Scientist: The target is an acetyltransferase from Levilactobacillus spicheri.

Target sequence: MSLTEAPGRLTIVENDQLLASLHYLTLADDTWVLEQIFVRPSQSTDLAVQLLKRFTSLANAAAVPVKLLDPYAKTYFATYPVLDHLADHQLPVRGPGAVRPVD

Starting minibinder: SLYNFEKFLSPRGLRALRRLLRPHYRRFVERKARFAGVELSRADRELVVDANVAWFLRDGADHVEEMRRTDEAIEREQ

This is the structural model for those sequences.
Amino acid sequence: MSLTEAPGRLTIVENDQLLASLHYLTLADDTWVLEQIFVRPSQSTDLAVQLLKRFTSLANAAAVPVKLLDPYAKTYFATYPVLDHLADHQLPVRGPGAVRPVD
Amino acid sequence: SLYNFEKFLSPRGLRALRRLLRPHYRRFVERKARFAGVELSRADRELVVDANVAWFLRDGADHVEEMRRTDEAIEREQ
């Protein structure tokens, strides 16, 4: 497995199969929004944690404000407050939700 | 993915598909933002919608399943 970075997308791939992804984008005021995390149903949510750790590193290095649309990410960052510039009112989420896998 | 529509559709076909998809993705983004308690300006919302449509056109079935499972997760938490 290897984690690959592309603009707005972090992916974990094995044997040409997408196992997990994290999508984010830059909003009009240069805020980043973490839009969606996906983990394939057969895979561990540890893959989402790997993606979130990499996203955190990127966002903190860029020193940008972050908004969280993804429910799993909201729970994660409520537990691990490691983003330097989380925007107001991004926490708390409505309890922990299952991470959404795709077959 | 079998659903890389950018490979298989003409520019005119892609424009038509984007037009069809945007209302569905707008509803999805609005619902997700409301659940998340995230304020998005109209301009920001349209950026997120366009990104989702682009991911669908590139990644097809994987993106549809990502969206469906996200909706299910939101519903379980409500």

Structures and binding changes alike are computational predictions, not measurements.

What does A33H/W55N do to the binder?

Colleague: The modelled interface deteriorates sharply. Binder W55, in helix 2, lies against target H23 and E35, while A33 in helix 1 only grazes target L69. The mutant cannot be placed reliably, so its contacts are unknown. Losing the broad indole surface is a plausible cause, though the added histidine could also matter.

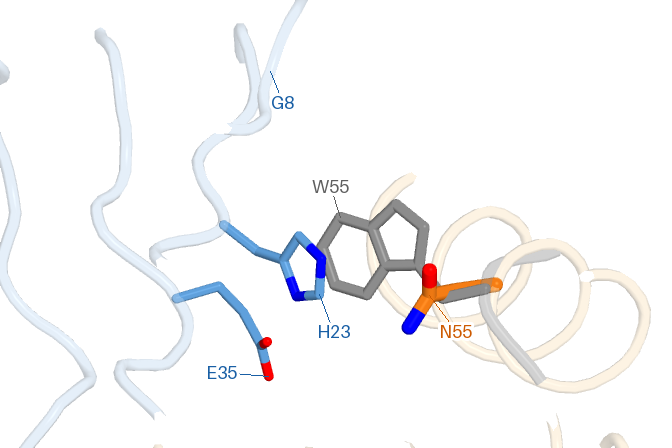
W55N overlaid on the earlier pose near target G8, H23 and E35, with the old side chain gray, the new one orange and target residues blue. Each close-up shows one of several predicted models, with close polar atoms joined by dashes; the text goes by what most predictions agree on, which may be fewer bonds.

Scientist: Back on the starting design, how about D44Q/R76P?

Colleague: It is far inferior by the score. D44, in helix 2, touches target L27 and hydrogen-bonds to the backbone of target A28, despite the like charge of D29 nearby. Binder R76 has no stable partner, but proline could disrupt the end of helix 3. No dependable pose emerges to separate those effects.

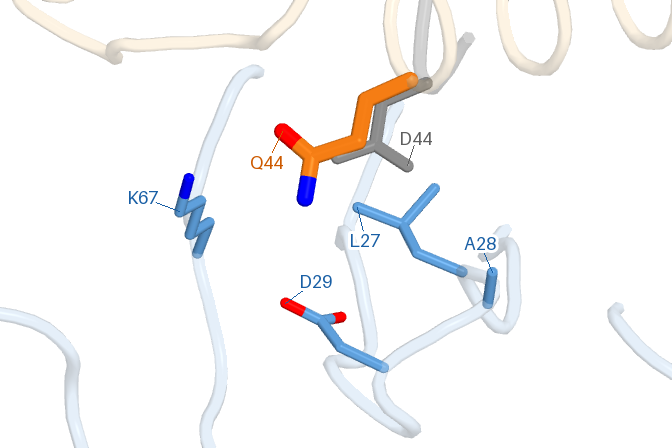
D44Q beside target L27, A28, D29 and K67.

Scientist: And G37L/L47Y/W55N/E65Y?

Colleague: The interface deteriorates greatly in the model, leaving the binder's placement uncertain. Originally, L47 rests on target L27 and A28, loop residue G37 brushes target H89, and E65 has no steady contact. Both designs with W55N fare badly, which suggests the tryptophan matters, but neither isolates it.

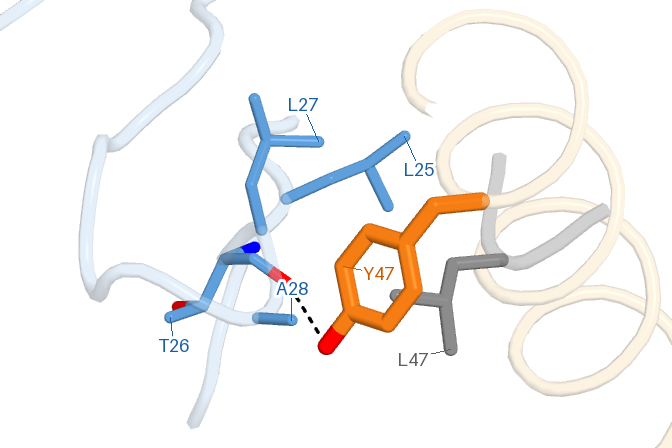
L47Y with target L25, T26, L27 and A28.

Scientist: What happens with A51R/E66F?

Colleague: It scores far below the incumbent, with no trustworthy pose. E66, in helix 3, hydrogen-bonds to target S21 and Q36 and leans on F38; a phenylalanine side chain cannot make those bonds. Binder A51 just reaches target L25, where a long, charged arginine may fit poorly.

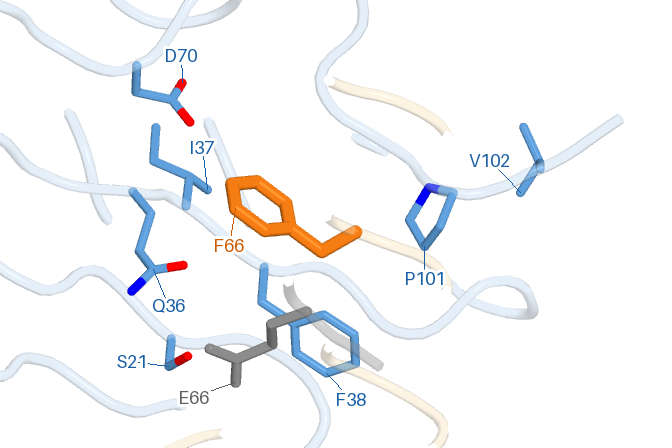
E66F among target S21, Q36, I37 and F38.

Scientist: How does K32N/N52H fare?

Colleague: The modelled interface deteriorates severely. Both original residues engage target E35: K32, from helix 1, forms a salt bridge and a hydrogen bond to its backbone, and N52, from helix 2, hydrogen-bonds to it too. The new contacts are unresolved, but changing both partners may leave that carboxylate poorly satisfied.

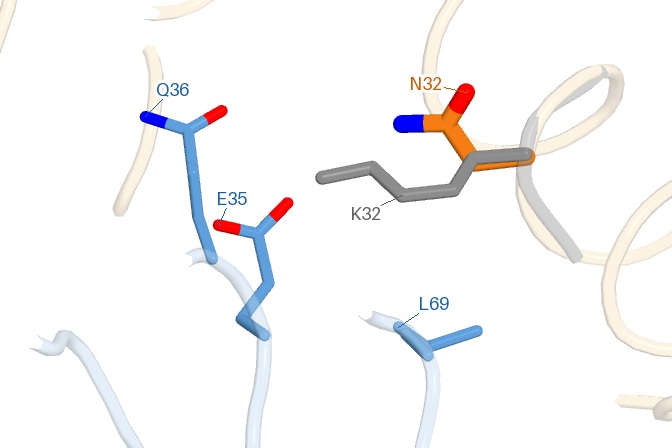
K32N overlaid on the earlier pose, with target E35, Q36 and L69.

Scientist: What about F28Y/L40I?

Colleague: That design is much inferior by the score and has no reliable placement. F28 only skims target E35 and Q36, and loop residue L40 skims target L27 and L69. Such light contacts do not explain the loss; the binder's own packing might be disturbed.

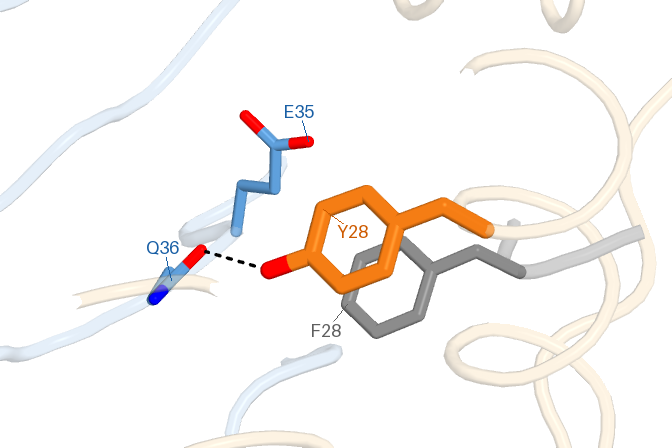
F28Y near target E35 and Q36.

Scientist: What comes of D44Y/M67T?

Colleague: A large deterioration of the modelled interface, again without a credible pose. Binder M67 hardly meets target Q36. Tyrosine at 44 removes the like charge near target D29, but may sacrifice the hydrogen bond to the A28 backbone. Both replacements of D44 come with another mutation, so its importance remains an inference.

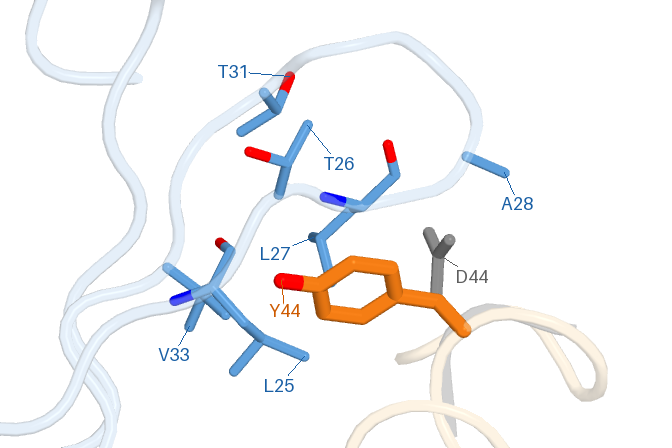
D44Y overlaid on the earlier pose, near target L25, L27, A28 and V33.

Scientist: And N52E/E65A?

Colleague: It is inferior by the score. N52's hydrogen bond to target E35 gives way to a glutamate pressed against that same acid, so repulsion is a likely cause. Binder A65 only grazes target F38. Elsewhere, W55 shifts from target E35 to Q36, and E66 loses its bond to target S21 and sits near the acidic D70. Binder R69 gains a bond to the target V39 backbone, but that is not enough.

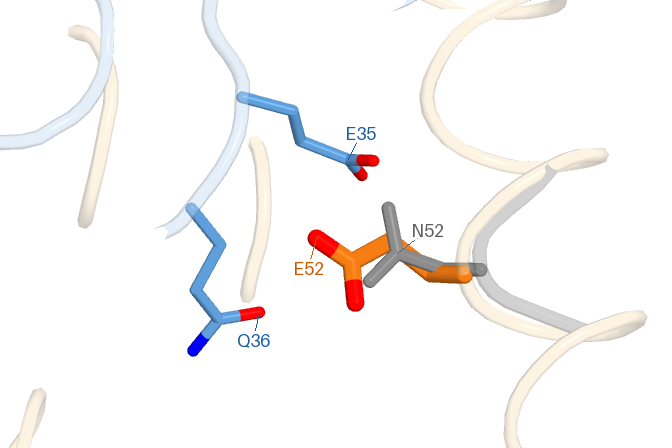
N52E beside target E35 and Q36.

Scientist: How does K32Q/V48I compare?

Colleague: The modelled interface is essentially unchanged, so the start remains the incumbent. Q32 gives up the salt bridge but hydrogen-bonds to both the side chain and backbone of target E35, still touching L69. I48 keeps valine's contacts with target L25 and E35 and adds L27 and V33, while binder A36 loses its packing against target K74. Either hydrogen bonding suffices at 32, or the extra hydrophobic contact offsets the lost charge.

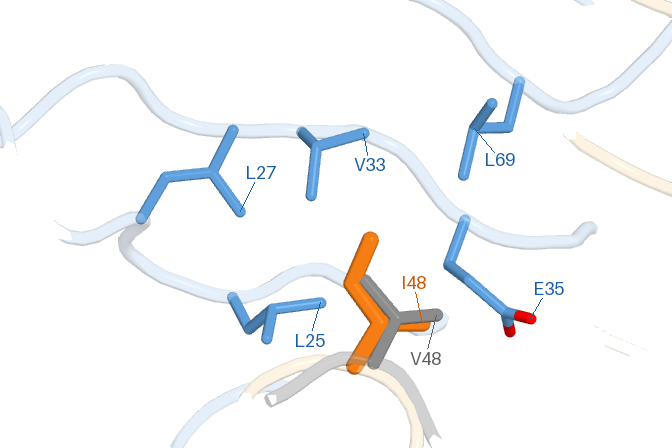
V48I among target L25, L27, V33 and E35.

Scientist: What does A51T/E66T give?

Colleague: A far inferior score. T51 makes fuller contact with target L25, but the short T66 merely rests on target Q36, without glutamate's hydrogen bonds or its contact with target F38. Binder D44 also loses its bond to target A28, and L47 leaves target L27. These losses seem to outweigh W55's new bond to target H23 and contact with Q36.

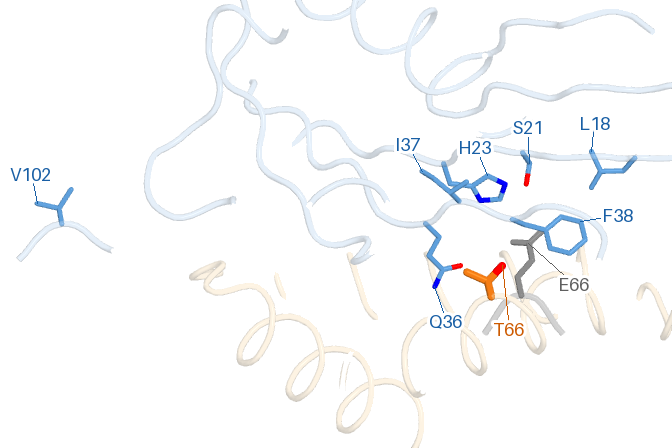
E66T with target S21, H23, Q36 and F38.

Scientist: What about K32R/D59S/E65D/E77L?

Colleague: The modelled interface deteriorates heavily, and no pose is convincing. Serine cannot keep D59's salt bridge to target R9, and arginine, though still positive, may not reproduce K32's fit between target E35 and L69. Binder E65 and E77 have no steady contacts to lose. No single mutation can be blamed.

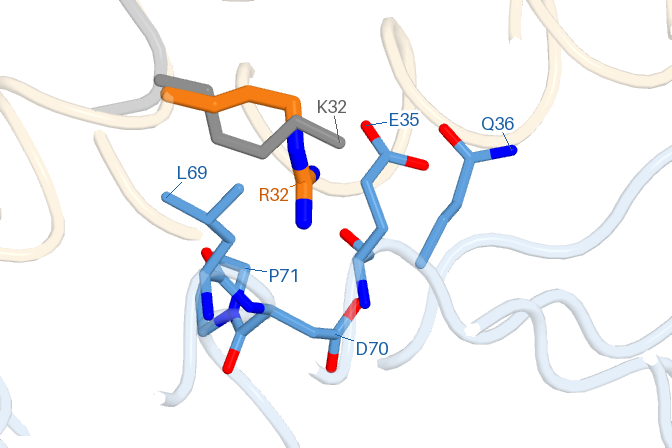
K32R overlaid on the earlier pose, near target E35, Q36 and L69.

Scientist: And E66Q/E77Y?

Colleague: The modelled interface improves, making this the incumbent. Q66 retains the hydrogen bond to target S21 and lies against Q36 and F38. Y77 reaches target G97, where glutamate has no stable contact. Glutamine preserves length and polarity without the charge, which may suit this site better than phenylalanine or threonine, although the tyrosine could also supply the gain.

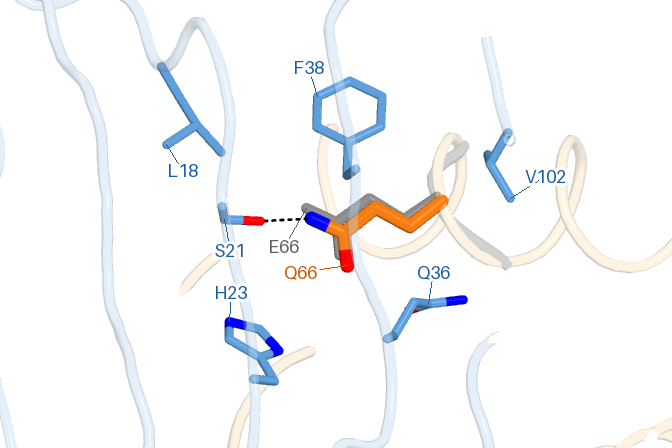
E66Q among target S21, H23, Q36 and F38.

Scientist: Building on that, what does L47W/R58K/Q66R/R69N do?

Colleague: It is far inferior by the score, and its contacts cannot be assigned. It replaces Q66 and removes binder R69, which in the incumbent touches target P41 and forms a salt bridge with D103. Tryptophan may be too bulky for L47's place against target L27 and A28, while R58K leaves a positive charge at a position near target R9.

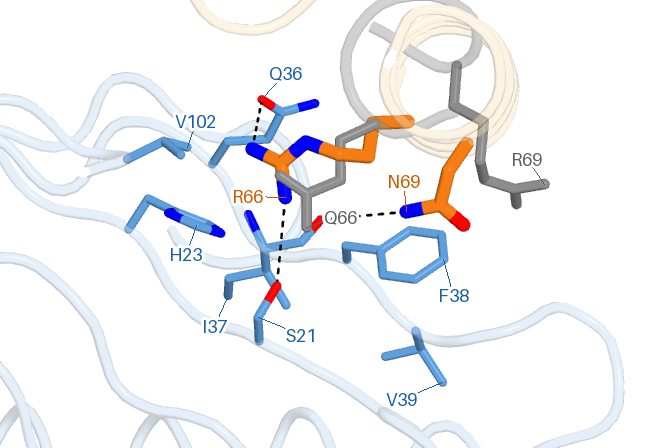
Q66R and R69N with target S21, Q36, F38 and V39.

Scientist: How about L40H/V48T/R76H/Y77A?

Colleague: The modelled interface deteriorates steeply, with no settled pose. The incumbent's R76 pairs with target D103 and its Y77 touches target G97, and both contacts are probably lost. Threonine also puts a hydroxyl where V48 meets target L25 and E35, and histidine adds polarity where L40 brushes target L27. Any of these could contribute.

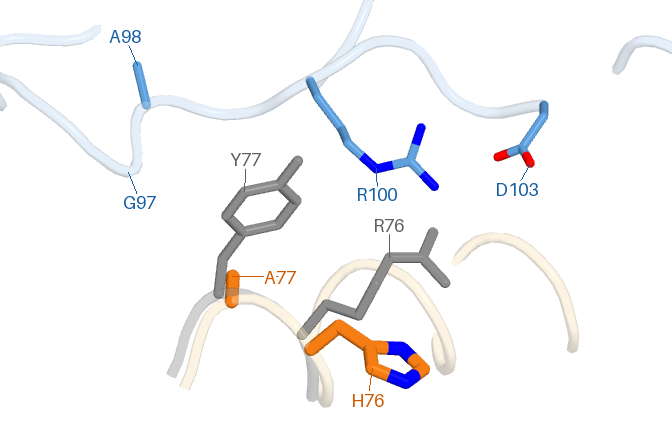
Y77A and R76H overlaid on the earlier pose, with target G97, A98, R100 and D103.

Scientist: What is the result of F28Y/A36L?

Colleague: By the score, it is greatly inferior. Y28 loses phenylalanine's faint contacts with target E35 and Q36. L36, in helix 1, keeps alanine's contact with target L69 and adds P71, but its backbone no longer bonds to target K74, and binder F35 comes off P71. Helix 1 may be seated differently, through either mutation.

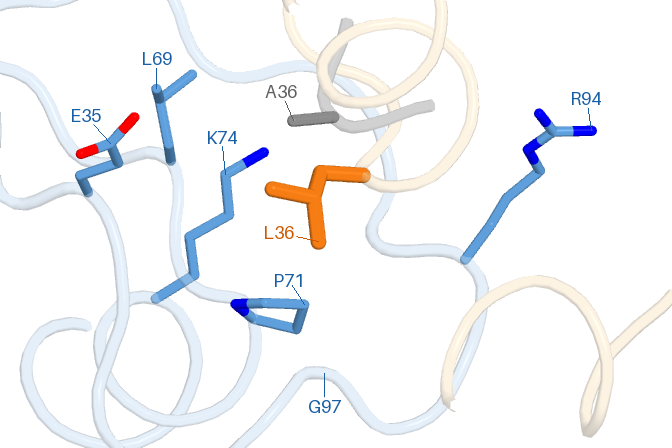
A36L near target L69, P71 and K74.

Scientist: And A36L/D59E/H63L/A73V?

Colleague: It is superior by the score, and all four mutations are kept. Here L36 lies against target L69, D70, P71 and K74 while retaining the backbone bond to K74. The longer E59 keeps the salt bridge to target R9, adds packing there and hydrogen-bonds to H23. In helix 3, L63 trades histidine's faint contact with target Q36 for packing on H23, and V73 newly reaches target V102. Backbone bonds also form from binder G37 and E39 to target L91 and H89, respectively, and K32 bonds to the target L69 backbone.

The credit cannot be divided, but leucine evidently can fit at 36. That casts suspicion on F28Y, present in two poor designs, without proving it responsible.

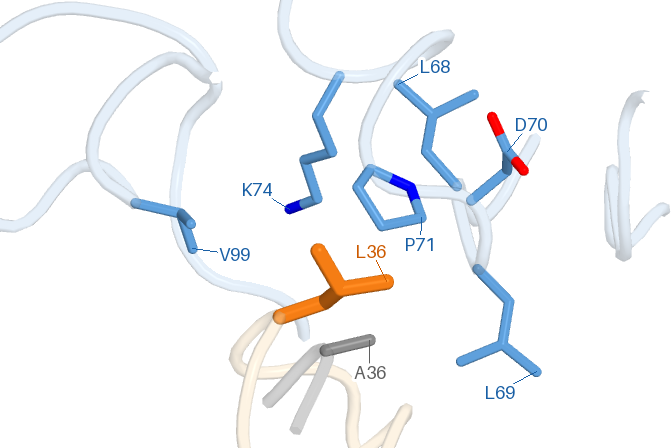
A36L among target L69, D70, P71 and K74.

Scientist: Which design is best overall?

Colleague: That one, carrying A36L/D59E/H63L/E66Q/A73V/E77Y. It is far superior to the start by the score, and its interface is confidently predicted.

Final sequence: SLYNFEKFLSPRGLRALRRLLRPHYRRFVERKARFLGVELSRADRELVVDANVAWFLREGADLVEQMRRTDEVIERYQ

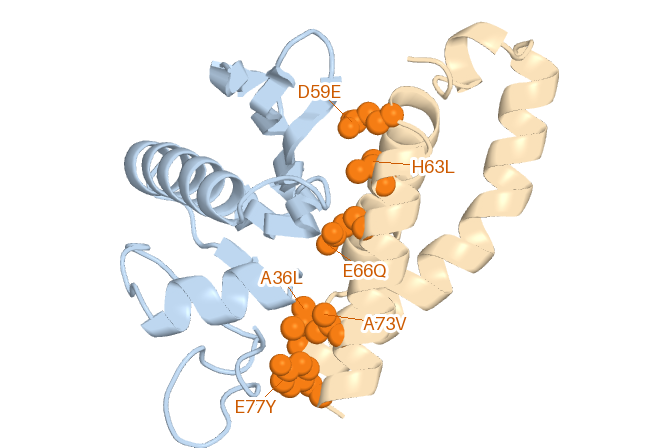
The final complex, with the target pale blue, the binder pale orange and side chains that differ from the start as orange spheres.

Scientist: So what does this target want from a binder?

Colleague: The predictions favor hydrogen-bond donors around target E35, supplied by binder K32 and N52; glutamine at 32 is tolerated alongside V48I. Hydrophobic side chains flank that polar center. Binder F35, L36 and V38 cover the target surface around L69 and P71, while L47, V48, A51, W55 and L63 cover the strand bearing target H23, L25 and L27.

Acids at binder 59 and 62 pair with target R9 and R40, D44 bonds to the target A28 backbone, and the loop backbone at 37 and 39 meets target L91 and H89. A long, neutral, polar residue appears to suit 66, which in the final model bonds to the target I37 backbone and rests on F38. Binder V73 and Y77 add nonpolar and aromatic contact around target V102.

The predictions argue against an acid at 52, shrinking W55, short or aromatic residues at 66, large aromatics at 47, tyrosine at 28 and replacing D44. Each of those cautions is inferred from designs carrying several mutations at once.